User: How does this 92-residue minibinder sit on its target, a SiaC family regulatory phosphoprotein domain-containing protein from Bacteroidota?

Target: MEDLYIEPTEISPKVKFDIKSKRFELSGISRPEDVVAFYDSVIFKIDSYINQVLKNESTIKNLSFDLVFDLNYINSASSKYILQILDLFKKILLKGAKVKCTWYYEDIDDQIFEDGEDLSDVIKMEFDFVERK

Starting design: RRRKEDLEFLLNLQRATGEERERLLDSPIFRRIAADLKDDLADNFAKGRFRARIVLQGDGGDRPVVEVEFDEDDVGDVDVMAEKIAAAIRAA

Predicted structure:
């Protein structure tokens, strides 16, 4: 399965899904002009990977995957897609994989911190909240 | 908070089956979410067609893309829009 990389723009985030290093990163600003079109490709790629992993039940418990959210702005529509991304990875977490989610925020930006708290509570996943300096 | 409430509802709807899914599709929160889709549909009204593309993310094996087509009567009535979306989700 090939990696996914999407270049950031002023209104859409960088996406880096590195299969070999088992890392997914979403960073920058998320208010895409067509949020469905942007996130469809990301969700499809993640879903395909998760399905492959779920078929290999003997190896799931040795799997360790890192999620990184380093976002400066998230509109309401984007937060719904971030929830779907988290829900996909939660499927392997529930099967015994280690899934570490790091949520970056700036001290001055209450909204990004609150977005992370809301997502963590809704999906029932613990996030590692990291302040950017 | 409205965003957190909407997220909770959508997650529950995505995971629900049977009678629980029917309760969620009949709820006032679903009606409100359907109403919010009218603003998104404005971007798809070019050439007089009223279509929406809704991506459902289910469990790991299934990822339905639900396409719903609305006529002019549908767009004027949130309850009709909500029922069309619900019917498409049930068929997915």
């Amino acid at each position: 399965m090939e990696d996914l990389y999407i270049e950031p723009t002023e209104i859409s985030p960088k996406v880096k899904f590195d299969i070999k290093s088992k890392r997914f990163e979403l960073s920058g600003i998320s208010r895409p002009e067509d949020v469905v079109a942007f996130y469809d490709s990301v969700i499809f790629k993640i879903d395909s990977y998760i399905n492959q992993v779920l078929k290999n039940e003997s190896t799931i418990k040795n799997l360790s995957f890192d999620l990184v959210f380093d976002l400066n702005y998230i509109n309401s529509a984007s937060s719904k897609y971030i929830l779907q991304i988290l829900d996909l990875f939660k499927k392997i977490l529930l099967k015994g994989a280690k899934v570490k989610c790091t949520w970056y925020y700036e001290d001055i930006d209450d909204q990004i911190f609150e977005d992370g708290e809301d997502l963590s509570d809704v999906i029932k996943m613990e996030f590692d909240f990291v302040e950017r300096k | 908070r409205r965003r957190k409430e909407d997220l909770e509802f959508l997650l529950n709807l995505q995971r629900a089956t049977g009678e629980e899914r029917e309760r969620l599709l009949d709820s006032p929160i679903f009606r409100r979410i359907a109403a919010d889709l009218k603003d998104d549909l404005a971007d798809n009204f070019a050439k007089g067609r009223f279509r929406a593309r809704i991506v459902l993310q289910g469990d790991g094996g299934d990822r339905p893309v639900v396409e719903v087509e609305f006529d002019e009567d549908d767009v004027g009535d949130v309850d009709v829009m909500a029922e069309k979306i619900a019917a498409a989700i049930r068929a997915a």

Reply: Mainly through its first helix. Binder Leu7 and Leu11 lie against a patch that includes target Leu83, Leu119, Val122 and Ile123, while binder Arg1, Arg3 and Lys4 pair with nearby acidic residues. All structures and binding outcomes here are computed, not measured.

User: Binder Asn44, in a loop, has no steady target contact. Would N44D disrupt binding?

Reply: No, predicted binding looks undisturbed. The aspartate finds no lasting partner either, and the starting sequence remains the working design.

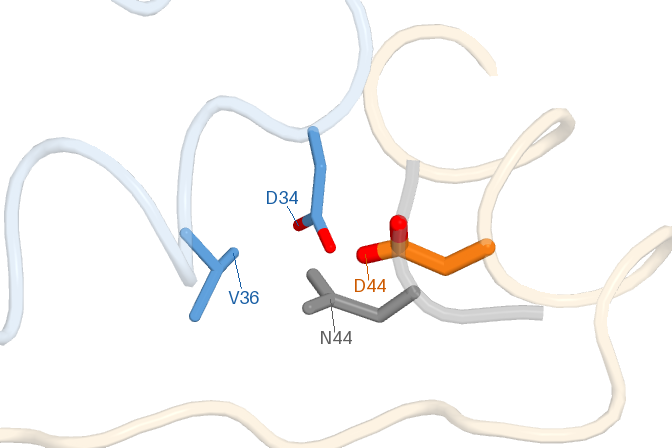
N44D near target Asp34 and Val36, with the old side chain gray, the new one orange and target residues blue. Here and below, any dashes link polar atoms that lie close in one sampled model; the text follows the consensus of the predictions, so the two can differ.

User: Imagine a mutant differing only by M81V, in the fourth helix, where methionine doesn't engage the target. How would affinity compare?

Reply: Predicted affinity is higher, so this becomes the working design. Val81 also stays off the target, but binder Val55 now rests against target Gln84 and Leu88. The smaller side chain may act indirectly, through the binder's own packing.

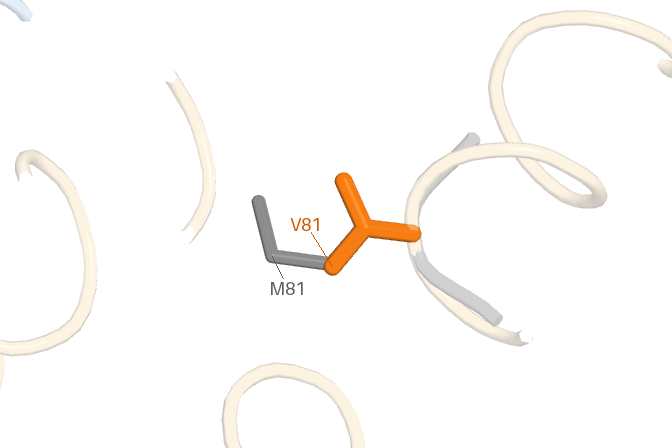
M81V, with no target residue close enough to draw.

User: Binder Arg3 pairs with target Asp115 and hydrogen-bonds to Ile74's backbone; binder Leu7 nestles among target Lys80, Leu83, Leu119 and Val122. What happens with R3L and L7I?

Reply: Predicted binding weakens, so both are dropped. The mutant has no reliable placement on the target. Leucine cannot make arginine's polar bonds and isoleucine branches differently, but either could be responsible.

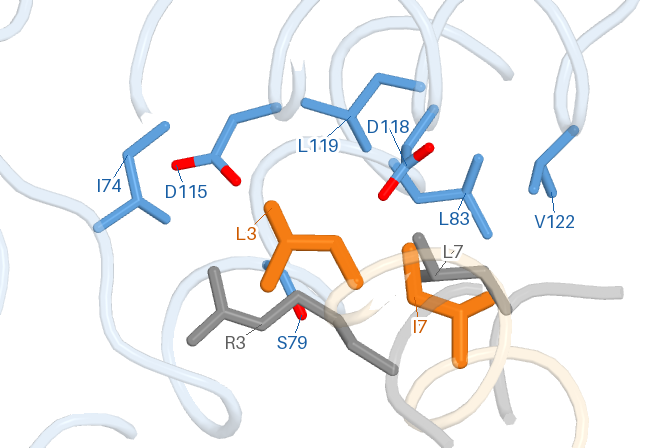
R3L and L7I among target Ile74, Leu83, Asp115 and Val122.

User: Binder Arg15 pairs with target Asp87 but sits near positive Lys90, and binder Asn44 now hydrogen-bonds to target Asp34. Tell me what R15Y with N44D does to affinity.

Reply: The pair raises predicted affinity, and both carry forward. The binder shifts: Tyr15 lies against target Asp87 and hydrogen-bonds to it, while Asp44 only grazes target Glu33. Binder Gln14 and Gln57 gain hydrogen bonds to target Asp87 and Lys91, respectively. Tyrosine plausibly keeps a polar bond without repelling Lys90. N44D alone was neutral, which points toward R15Y, though that was in an earlier design.

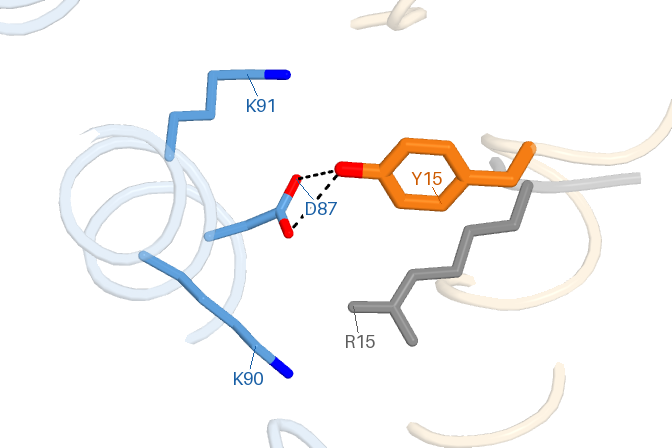
R15Y beside target Asp87, Lys90 and Lys91.

User: Binder Phe50 has no steady target contact, and Gln57 has that bond to target Lys91. Would F50V with Q57L disrupt binding?

Reply: Yes, severely in the prediction, so neither is kept. Neither new residue holds on to the target. Leucine cannot form the hydrogen bond, and shrinking Phe50 might loosen the fold; the two effects can't be separated.

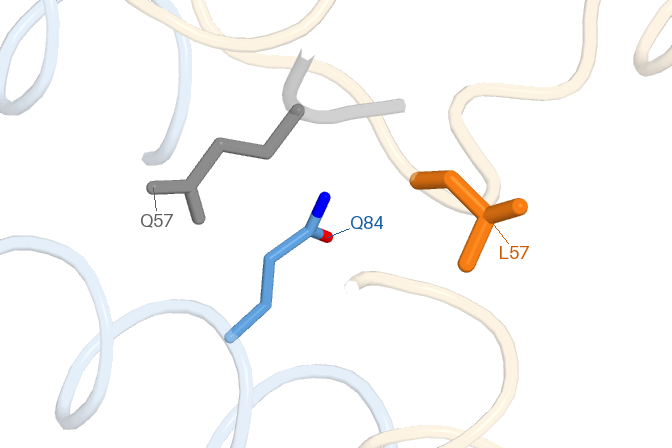
Q57L near target Gln84.

User: Binder Lys4 lies along target Asp118, Asp121 and Val122, forming a salt bridge with Asp121. How would a K4I mutant compare?

Reply: Its predicted affinity is far lower, so lysine stays. Ile4 touches only Asp118. This acidic edge seems to need a long side chain with a positive tip.

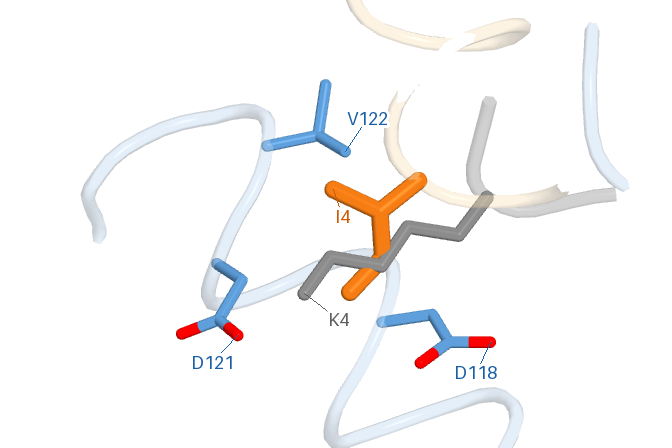
K4I beside target Asp118, Asp121 and Val122.

User: Binder Asp6, in the first helix, has no regular partner on the target. What happens if we go with D6E?

Reply: Predicted binding improves, and the mutation joins the working design. Glu6 forms a salt bridge with target Lys80, probably because the extra methylene brings its charge within reach. Binder Asp40 also pairs with Lys80, and binder Arg53 gains a hydrogen bond to target Tyr81.

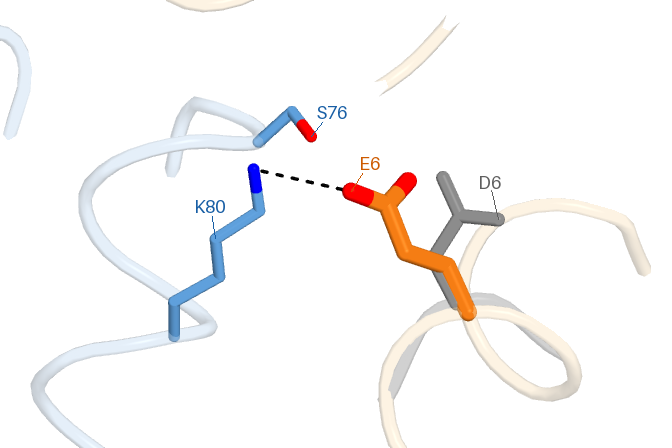
D6E near target Ser76 and Lys80.

User: Binder Arg3 still holds target Ile74 and Asp115, and binder Leu11 covers target Val122 and Ile123. Tell me what R3K with L11R does.

Reply: It lowers predicted affinity sharply, and both are discarded. No dependable bound arrangement emerges. Lysine keeps the charge but lacks arginine's hydrogen-bonding geometry, while Arg11 would put a charge on a nonpolar patch. Either might explain it.

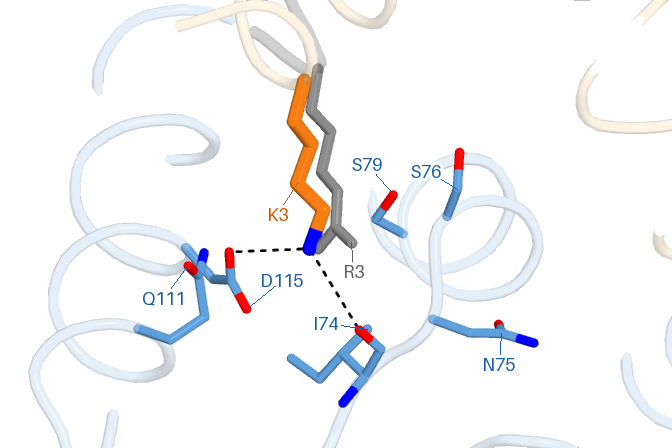
R3K near target Ile74, Ser79 and Asp115.

User: Binder Gly61, in a loop, just brushes target Asn51. Would G61M disrupt binding?

Reply: Yes, predicted binding falls steeply, so glycine stays. Met61 finds no steady contact, and binder Asp40 and Arg53 lose their bonds to target Lys80 and Tyr81. The loop may need a backbone shape that glycine adopts most easily.

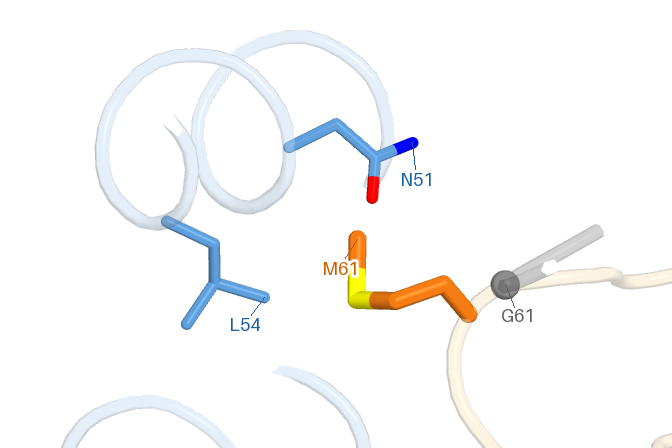
G61M near target Asn51 and Leu54.

User: Binder Arg63 contacts target Gln84, Asp87 and Leu88, close to positive Lys91. Imagine R63D together with R3L, at the arginine holding target Ile74 and Asp115. How would affinity compare?

Reply: It is predicted to be much lower, and neither is adopted. Leu3 merely leans on target Ser79. Asp63 pairs with target Lys91 but approaches negative Asp47. Lost arginine bonds and this repulsion could both contribute.

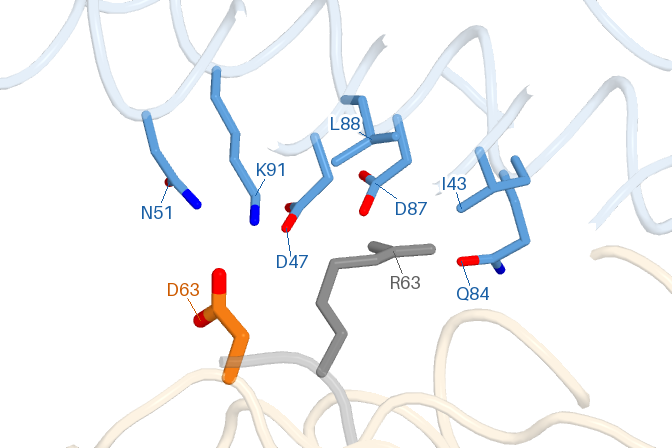
R63D among target Asp47, Gln84, Asp87 and Lys91.

User: Binder Leu7 touches target Lys80, Leu83 and Val122, and binder Gly61 skims target Asn51. What happens with L7I and G61N?

Reply: Predicted binding gets much weaker, so the working design stands. Ile7 trades Lys80 and Leu83 for target Asp118 and Leu119, and binder Leu11 loses Val122. Asn61 still only skims Asn51. Isoleucine may seat the helix differently, but replacing Gly61 was already costly alone, so L7I's share is uncertain.

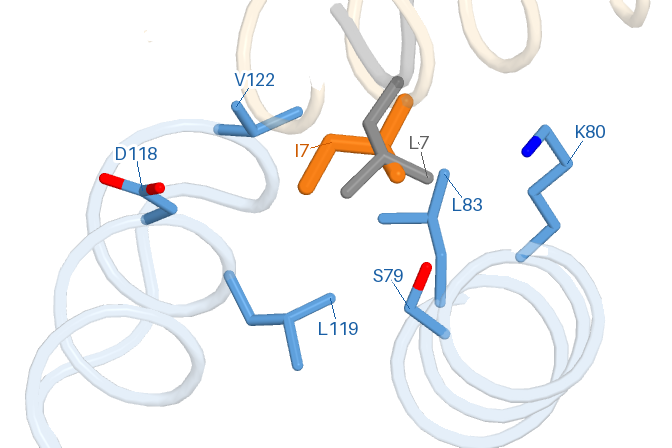
L7I among target Lys80, Leu83, Leu119 and Val122.

User: Binder Ala46 is a loop residue with no steady target contact. Tell me what A46N does to affinity.

Reply: It raises predicted affinity and is carried forward. Asn46 doesn't engage the target either. Binder Arg63 loses both its salt bridge to target Asp87 and its unfavorable closeness to Lys91, so the contacts offer no clear explanation.

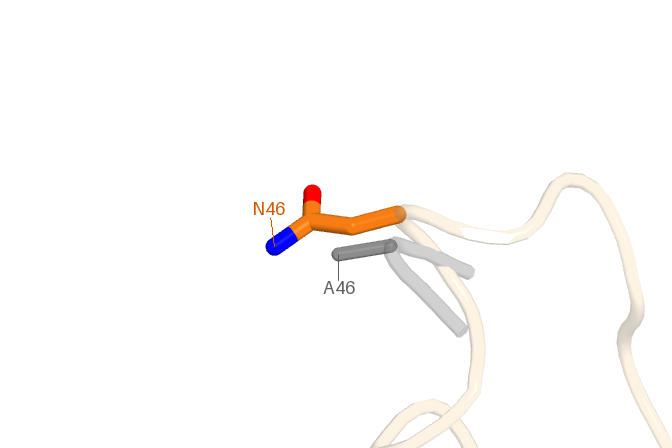
A46N, with no target residue near enough to show.

User: Binder Arg53, on the first strand, touches target Val36, pairs with target Asp40 and hydrogen-bonds to Tyr81. Would R53E disrupt binding?

Reply: Yes, predicted binding weakens, so arginine stays. Glu53 keeps the Val36 and Tyr81 contacts but faces target Asp40 with a like charge. Turning attraction into repulsion is the likely cost.

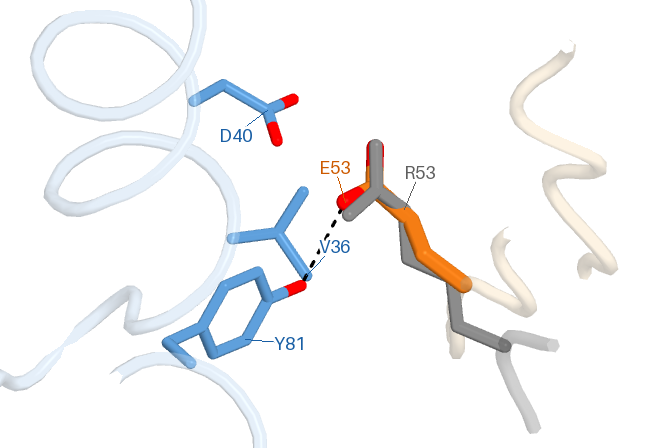
R53E beside target Val36, Asp40 and Tyr81.

User: Imagine only F45Y, at a loop phenylalanine with no lasting target contact. How would that mutant compare?

Reply: Its computed affinity is lower, and it is set aside. Tyr45 barely reaches target Glu33, and binder Arg53 loses its bond to target Tyr81. The added hydroxyl may nudge the loop without finding a useful partner.

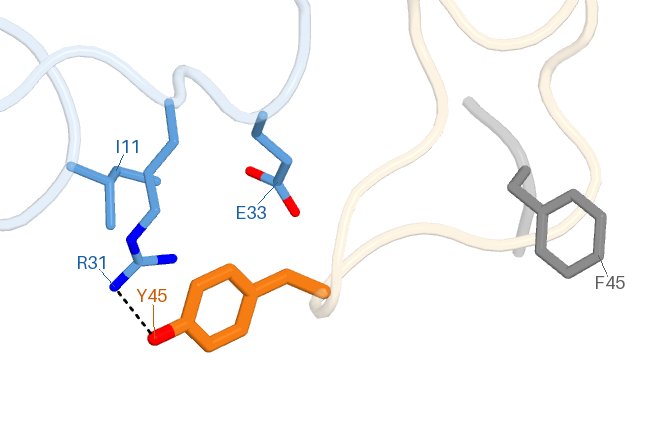
F45Y near target Ile11, Arg31 and Glu33.

User: Binder Val65, on the second strand, doesn't steadily touch the target. What happens with V65R?

Reply: Predicted binding gets far weaker, so valine stays. Arg65 forms a salt bridge with target Asp40, but the binder shifts, and its Gln14 and Leu37 lose target Gln84 and Lys80, respectively. The new pairing apparently can't make up for the disturbed fit.

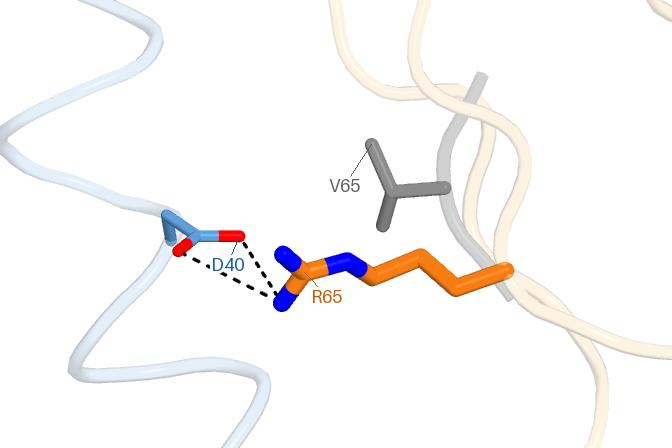
V65R beside target Asp40.

User: Binder Lys47 sits in a loop without a steady target partner. Tell me what K47G does.

Reply: It greatly lowers predicted affinity and isn't kept. Gly47 has no partner either, yet binder Leu37 and Asp40 both lose target Lys80. Glycine may loosen the loop that helps position their helix.

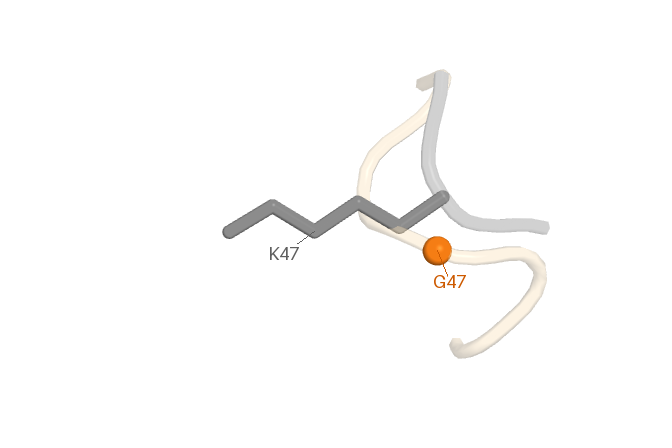
K47G, with no target residue within drawing range.

User: Which design comes out best, and what does this target want?

Reply: The one carrying D6E, R15Y, N44D, A46N and M81V. It has a confidently modelled interface and far better predicted binding than the start.

Final design: RRRKEELEFLLNLQYATGEERERLLDSPIFRRIAADLKDDLADDFNKGRFRARIVLQGDGGDRPVVEVEFDEDDVGDVDVVAEKIAAAIRAA

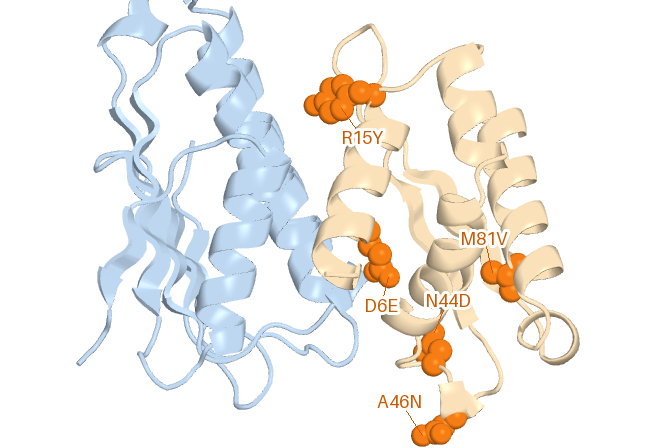
The final complex, with the target pale blue, the binder pale orange and the changed side chains as orange spheres.

The predictions favor a first helix with nonpolar Leu7 and Leu11 on the target's Leu83, Leu119, Val122 and Ile123 patch, and positive Arg1, Arg3 and Lys4 along its acidic stretch from Glu114 to Asp121. Of these, only Lys4 is tested alone.

Target Lys80 suits acidic partners that can reach it, here binder Glu6 and Asp40. Around target Gln84, Asp87 and Lys91, the predictions favor neutral hydrogen-bonding side chains such as binder Gln14, Tyr15 and Gln57, with Arg63 alongside. Binder position 53 does better with a positive charge facing target Asp40.

They disfavor a nonpolar residue at binder position 4, an acid at 53, tyrosine at 45, arginine at 65, glycine at 47 and replacing Gly61. A new salt bridge need not help if the binder shifts, and residues off the interface, such as 46 and 81, can still change predicted binding.